# Fitting a minibinder to a DUF4440 protein

A phenylalanine sits on a strand of our target, a DUF4440 domain-containing protein from Alteromonadales, offering its ring to a binder amid a histidine and several arginines. What should a 65-residue minibinder set against such a surface? Every structure and outcome here is computed, and none has been tested at the bench.

Target sequence: MTQKITQELLDELISLERQLLEPNVRESKERLSVMLDDDFYEISANGLLFNKRHVLSRLPNEKVPQFYNQDFRGQMLAENIAQLTYQAAYRRNAYSNLQYSFRMSIWRKNTSSWQLLFHQGTPSPEFALKYD

Starting binder: MSSEEMFAEMKRLMREGDDDSIDQLFDLKDRLEEAIESMEDPEARRRLRIYYETFLDKYGLIEEV

The two are predicted to dock like this:
């Protein structure tokens, strides 16, 4: 049985997850490098593996899509490793259809900071976006 | 390289999937975007842009972290 995550840590990791989607973070190799674990990789919906070097070299040159995320859940996998799952949607611009997915992230605490260790999304049917 | 050849090469690079192929994939993506936006014929540019955007959505090339 996995350990329960505290609400405080969950809120912190949600904040970090959302920061990675911000234009000012995505344009900065320095900020991305601090937030990504050196062993980071992600698997795309098409089955492509992107590691930390790929992300650092690519993201600053990409236009930032419109991102939405909601319904975060979290659990501890080990003392310094947390898993988040959430609903996400994105679109390239206001004229594009939304692409929906259920996503999973693994965060690992290194020394004093949490870094993203793994990310993957699974395409999903449309769901209602929640606005607060 | 023609746009058709660029799309086929992008698919090949995606099937290969190693680190160097991923680097080449992103380079080719940039070159294709530049080629599209430099087209003089507005109707041809619009059609290719739509095809390209559909391609990106189909292959998940913009949903990364």
């Amino acid at each position: 049985m996995t350990q329960k995550i505290t609400q405080e840590l969950l809120d912190e990791l949600i904040s970090l997850e959302r920061q990675l989607l911000e234009p000012n973070v995505r344009e900065s190799k320095e900020r991305l490098s601090v937030m990504l674990d050196d062993d980071f990789y992600e698997i795309s919906a098409n089955g492509l593996l992107f590691n930390k070097r790929h992300v650092l070299s690519r993201l600053p040159n990409e236009k930032v899509p419109q991102f939405y995320n909601q319904d975060f859940r979290g659990q501890m996998l080990a003392e310094n490793i947390a898993q988040l799952t959430y609903q996400a949607a994105y679109r390239r611009n206001a004229y594009s259809n939304l692409q929906y997915s259920f996503r999973m992230s693994i965060w690992r605490k290194n020394t004093s900071s949490w870094q993203l260790l793994f990310h993957q999304g699974t395409p999903s049917p449309e769901f209602a976006l929640k606005y607060d | 390289m023609s746009s058709e050849e660029m799309f086929a090469e992008m698919k090949r690079l995606m099937r290969e999937g190693d680190d160097d192929s991923i680097d080449q994939l992103f380079d080719l993506k940039d070159r294709l975007e530049e080629a599209i936006e430099s087209m003089e014929d507005p109707e041809a540019r619009r059609r290719l842009r739509i095809y390209y955007e559909t391609f990106l959505d189909k292959y998940g090339l913009i949903e990364e972290v």

The binder's second helix covers that ring, target Phe50, its third helix meets target Arg92, and its tail reaches toward target Phe40. Each trial mutates the baseline, the best design so far, and only an improvement is carried forward.

## Trial 1: Asn22 and Leu62

Binder Ile22 rests on target Phe50 and His54, and binder Ile62 on target Tyr90 and Arg92. What happens with asparagine in place of Ile22 and leucine in place of Ile62?

Prediction: Computed binding goes down sharply, and the binder cannot be placed reliably. A polar amide probably suits the aromatic patch poorly, though this trial alone cannot separate the mutations.

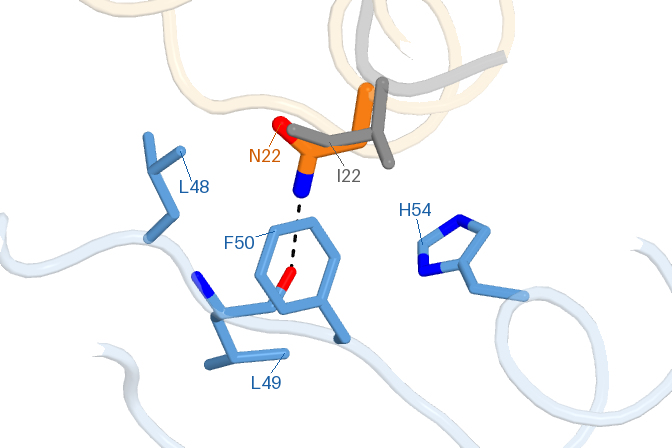
Asparagine (orange) in place of Ile22 (gray), with target Leu48, Leu49, Phe50 and His54 in blue. Dashes in these pictures mark polar contacts in a single prediction; the discussion ignores those that don't recur across predictions.

## Trial 2: Asn59

Binder Tyr59 only grazes target Asn46. Does asparagine in place of Tyr59 matter?

Prediction: Computed binding is about the same. Asn59 makes a backbone hydrogen bond to target Asn46, while binder Glu63 loses its bond to target Ala45, perhaps an even trade.

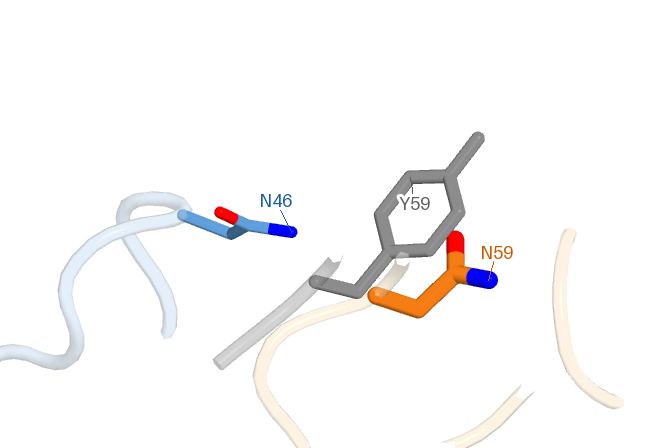
Asparagine in place of Tyr59, beside target Asn46.

## Trial 3: Leu62

Return to binder Ile62, against target Tyr90 and Arg92. What does leucine in place of Ile62 do alone?

Prediction: It is expected neither to help nor to hurt. Leucine keeps both partners, which points to Asn22 as the trouble in the first trial.

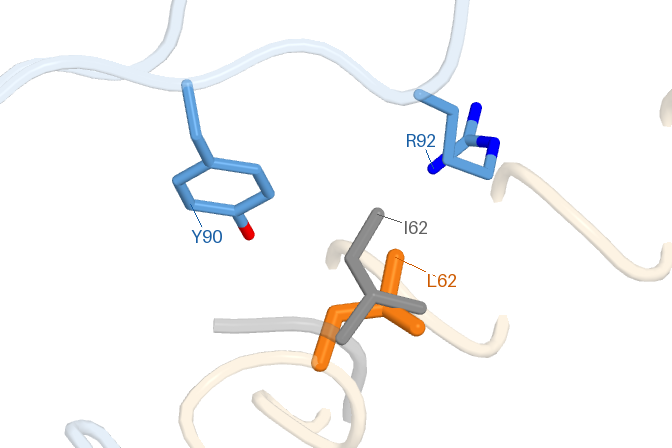
Leucine in place of Ile62, with target Tyr90 and Arg92.

## Trial 4: Val62

What if we shorten that side chain facing target Tyr90 and Arg92, with valine in place of Ile62?

Prediction: Computed binding again holds level. Valine only brushes target Pro65 and Tyr90, suggesting that close packing here contributes little.

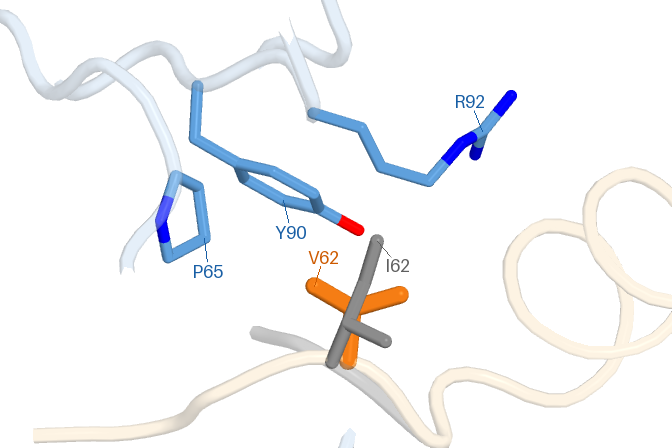
Valine in place of Ile62, with target Pro65, Tyr90 and Arg92.

## Trial 5: Thr19

Binder Asp19 leans on target His54 and makes a backbone hydrogen bond to it. How does threonine in place of Asp19 fare?

Prediction: This is a comparable predicted binder. Threonine still meets the histidine, without the hydrogen bond, so aspartate seems replaceable.

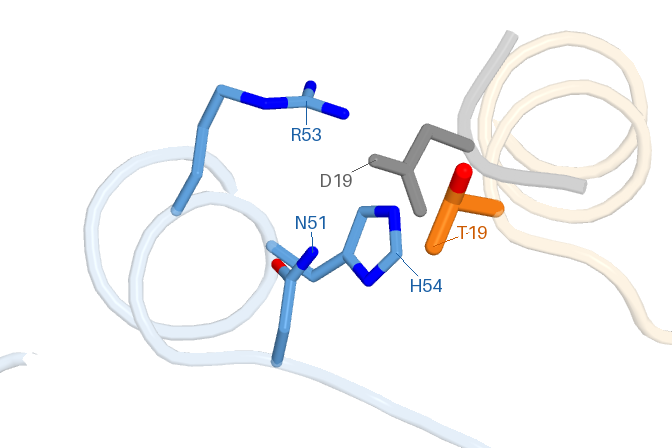
Threonine in place of Asp19, near target Asn51, Arg53 and His54.

## Trial 6: Glu30 and Pro63

Binder Asp30 lies near the like charge of target Glu62. Binder Glu63 touches target Ala45 and Tyr90 and forms a salt bridge with Arg103. What about glutamate in place of Asp30 and proline in place of Glu63?

Prediction: Computed binding hardly moves. Glu30 skims target Arg58, while Pro63 settles against target Phe50, Val55 and Arg58. New packing may offset the lost polar bonds.

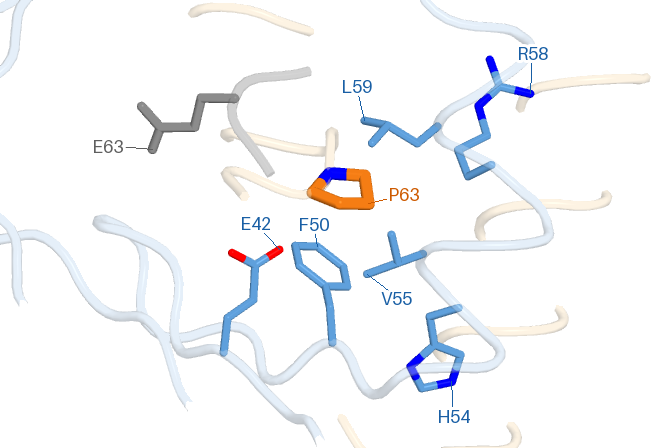
Proline in place of Glu63, with the old binder overlaid on the new pose, near target Phe50, Val55 and Arg58.

## Trial 7: Thr14 and Trp26

Binder Met14 contacts target Leu48, and binder Phe26 lies against target Phe50 and Arg58. What follows from threonine in place of Met14 and tryptophan in place of Phe26?

Prediction: The design is expected to bind about as well as the baseline. Both positions keep their partners, so there appears to be room for a larger ring at 26.

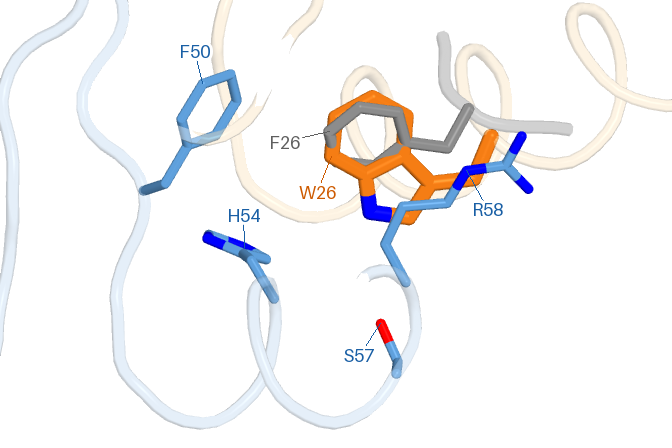
Tryptophan in place of Phe26, with target Phe50, His54 and Arg58.

## Trial 8: Leu64

In the binder's tail, Glu64 lies against target Phe50. What would you expect from leucine in place of Glu64?

Prediction: Computed binding goes up, and Leu64 joins the baseline. It nestles among target Phe40, Val55 and Leu59, with a backbone hydrogen bond to target Arg26. This oily patch probably favors leucine because burying a carboxylate means stripping away tightly held water.

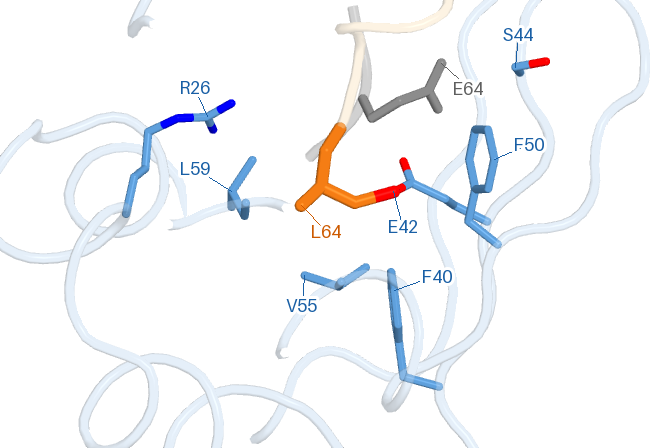
Leucine in place of Glu64, among target Arg26, Phe40, Phe50, Val55 and Leu59.

## Trial 9: Glu26

Binder Phe26 touches both a ring and a positively charged residue, target Phe50 and Arg58. How does glutamate in place of Phe26 do?

Prediction: It is a poorer predicted binder. The binder shifts, Glu26 meets target Asn61, and contacts with target Leu48 and Arg92 are lost elsewhere. Nonpolar cover over Phe50 likely helps hold the binder in position.

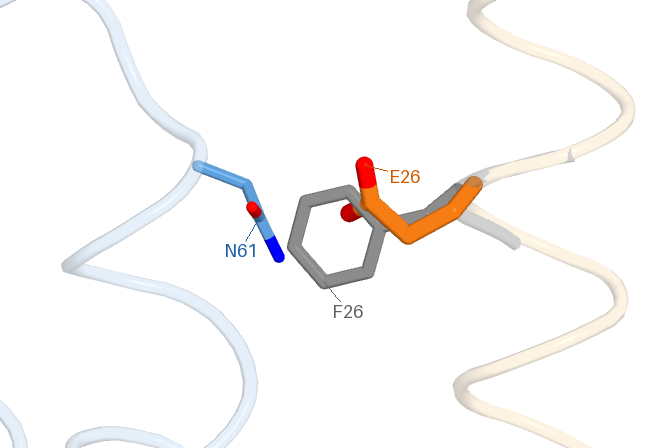
Glutamate in place of Phe26, with the old binder overlaid on the new pose, beside target Asn61.

## Trial 10: Thr22 and Thr58

Binder Ile22 sits on target Phe50 and His54, while binder Lys58 scarcely reaches target Asn46. What comes of threonine in place of Ile22 and threonine in place of Lys58?

Prediction: The pair is expected to hurt. Thr22 keeps both neighbors, and Thr58 gains a backbone hydrogen bond to target Asn46 as binder Tyr59 loses one. Less nonpolar surface at 22 would fit the first trial, but either mutation could be responsible.

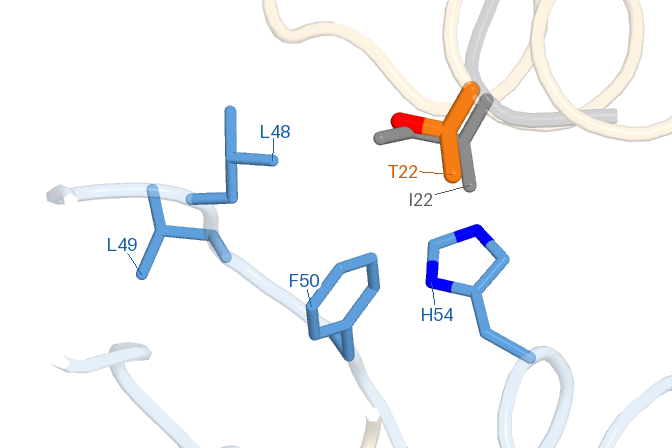
Threonine in place of Ile22, with target Leu48, Phe50 and His54.

## Trial 11: Tyr57 and Asp60

Binder Asp57 forms a salt bridge with target Arg92 and touches Gln99; binder Gly60 has only glancing contact with target Ser44 and Asn46. What happens with tyrosine in place of Asp57 and aspartate in place of Gly60?

Prediction: The result is a better predicted binder, and both mutations enter the baseline. Tyr57 lies against target Tyr90, Ser96 and Gln99, hydrogen bonding to Ser96 and the Arg92 backbone. Asp60 meets target Ser44 and bonds to the Ala45 backbone. The broader contact plausibly outweighs the lost salt bridge, though the credit cannot be divided.

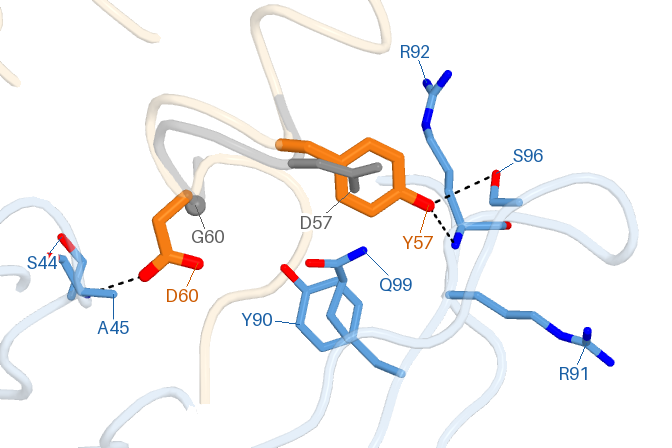
Tyrosine in place of Asp57 and aspartate in place of Gly60, with target Ser44, Ala45, Tyr90, Arg92, Ser96 and Gln99.

## Trial 12: Met29

Binder Lys29 makes a salt bridge with target Glu62. Which way does methionine in place of Lys29 take us?

Prediction: This is expected to be a stronger binder, and it becomes the baseline. Met29 lies along target Arg58, and binder Asp30 gains a hydrogen bond to target Asn61. Arginine offers nonpolar surface as well as charge, and covering it may be worth more than a salt bridge competing with water.

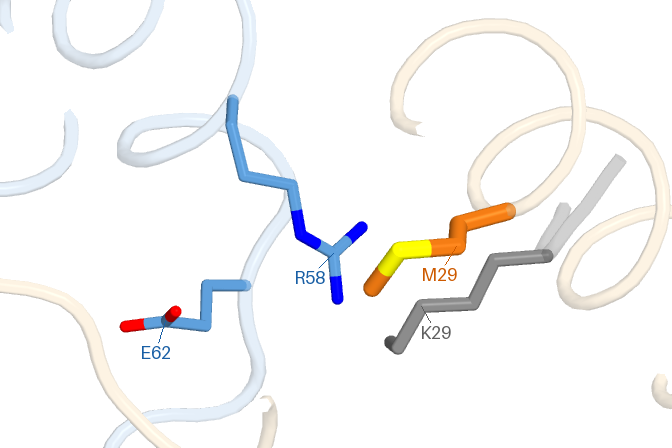
Methionine in place of Lys29, with target Arg58 and Glu62.

## Trial 13: Leu26 and Arg57

Binder Phe26 now touches target Phe50, His54 and Arg58, while binder Tyr57 engages target Tyr90, Gln99 and the Arg92 backbone. What about leucine in place of Phe26 and arginine in place of Tyr57?

Prediction: Computed binding is essentially unchanged. Leu26 retains the same partners, suggesting that a ring is optional. Arg57 keeps only target Gln99, and the contacts do not explain why that costs so little.

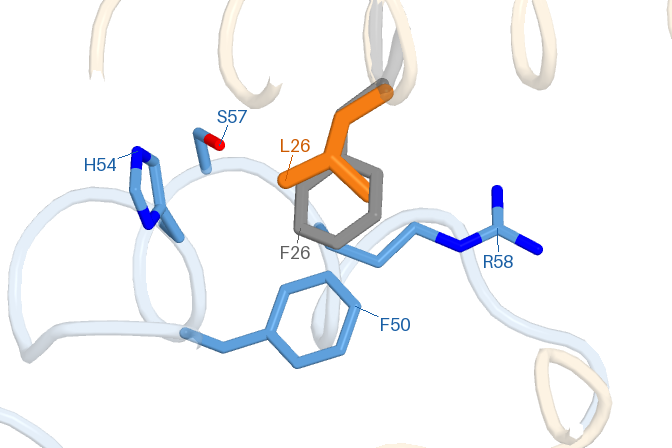
Leucine in place of Phe26, with target Phe50, His54 and Arg58.

## Trial 14: Ile14

On the binder's first helix, Met14 rests against target Leu48. Does isoleucine in place of Met14 change anything?

Prediction: It makes an equivalent predicted binder. Isoleucine reaches the same leucine, as threonine did, so this position looks permissive.

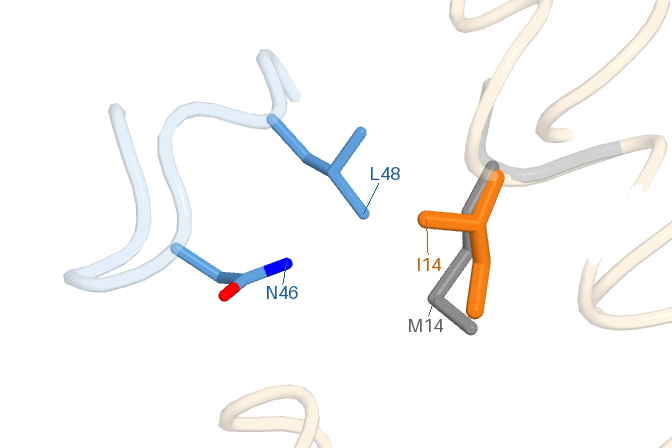
Isoleucine in place of Met14, near target Asn46 and Leu48.

## Trial 15: Tyr26

Tyrosine in place of Phe26 adds a hydroxyl to the binder ring facing target Phe50, His54 and Arg58. What is your guess?

Prediction: Computed binding goes down steeply. The ring keeps its neighbors, but binder Asp30 leaves target Asn61 and binder Ile62 leaves target Tyr90. Since tryptophan was tolerated on an earlier baseline, the hydroxyl is a likelier cause than bulk, though the contacts do not settle it.

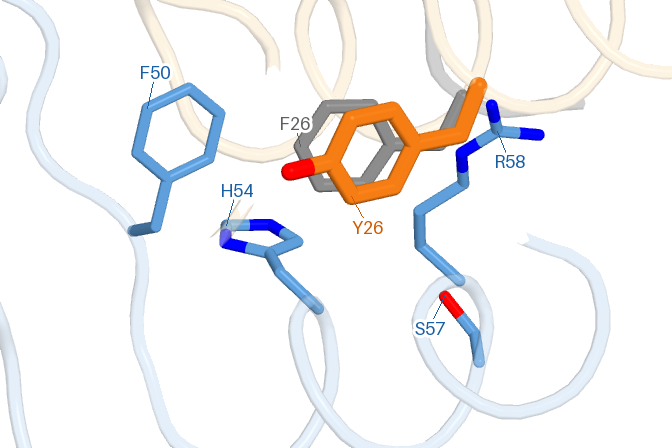
Tyrosine in place of Phe26, with target Phe50, His54, Ser57 and Arg58.

## Trial 16: Arg61 and Asn63

Binder Leu61 lightly touches target Phe50 and Glu62. Binder Glu63 meets target Pro65, Phe67 and Tyr90 and pairs with the charge of Arg103. How do arginine in place of Leu61 and asparagine in place of Glu63 fare?

Prediction: This is expected to be a much weaker binder. Arg61 makes only faint contacts, while Asn63 touches target Ser44 and hydrogen bonds to Arg103 and the Ile43 backbone. Salt bridges to target Arg103 and Arg92 disappear. A more positive tail may sit badly among these arginines, but neither mutation is tested alone.

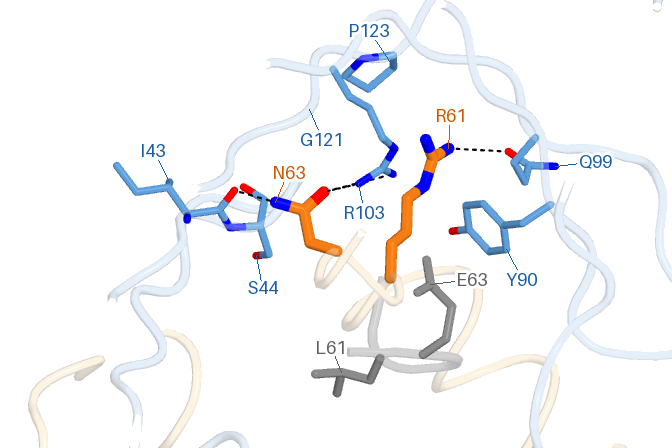
Arginine in place of Leu61 and asparagine in place of Glu63, with the old binder overlaid on the new pose, near target Ile43, Ser44, Tyr90 and Arg103.

## What does this target want?

The best design comes from trial 12 and carries Met29, Tyr57, Asp60 and Leu64. Its predicted binding is far stronger than the starting design's, and its interface is modelled with confidence.

Final binder: MSSEEMFAEMKRLMREGDDDSIDQLFDLMDRLEEAIESMEDPEARRRLRIYYETFLYKYDLIELV

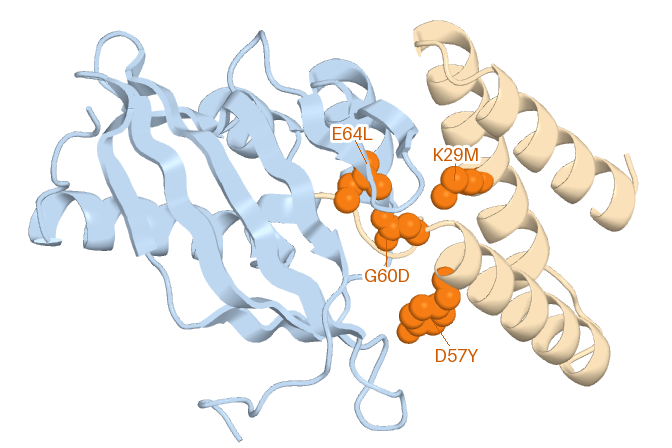
The final complex, with the target pale blue, the binder pale orange and side chains that differ from the start as orange spheres.

The predictions favor nonpolar side chains around target Phe50. Binder Ile22 and Phe26 cover that ring and target His54, Met29 lies along target Arg58, and Leu64 ends up against target Phe50, Val55 and Arg58. The two gains traceable to single mutations both exchange a charge for a hydrophobic side chain.

Around this center, they favor binder Tyr57 and Asp60 as a pair, facing target Tyr90 and Ala45. The best design also sets acids against the target's arginines: binder Asp23 with Arg53, Asp30 and Glu33 with Arg58, Glu53 with Arg92, and Glu63 with Arg103. Binder positions 14, 19, 59 and 62 appear tolerant of the substitutions tried.

The predictions argue against glutamate or tyrosine at binder position 26, probably against small polar residues at 22, and against combining Arg61 with Asn63 in the tail.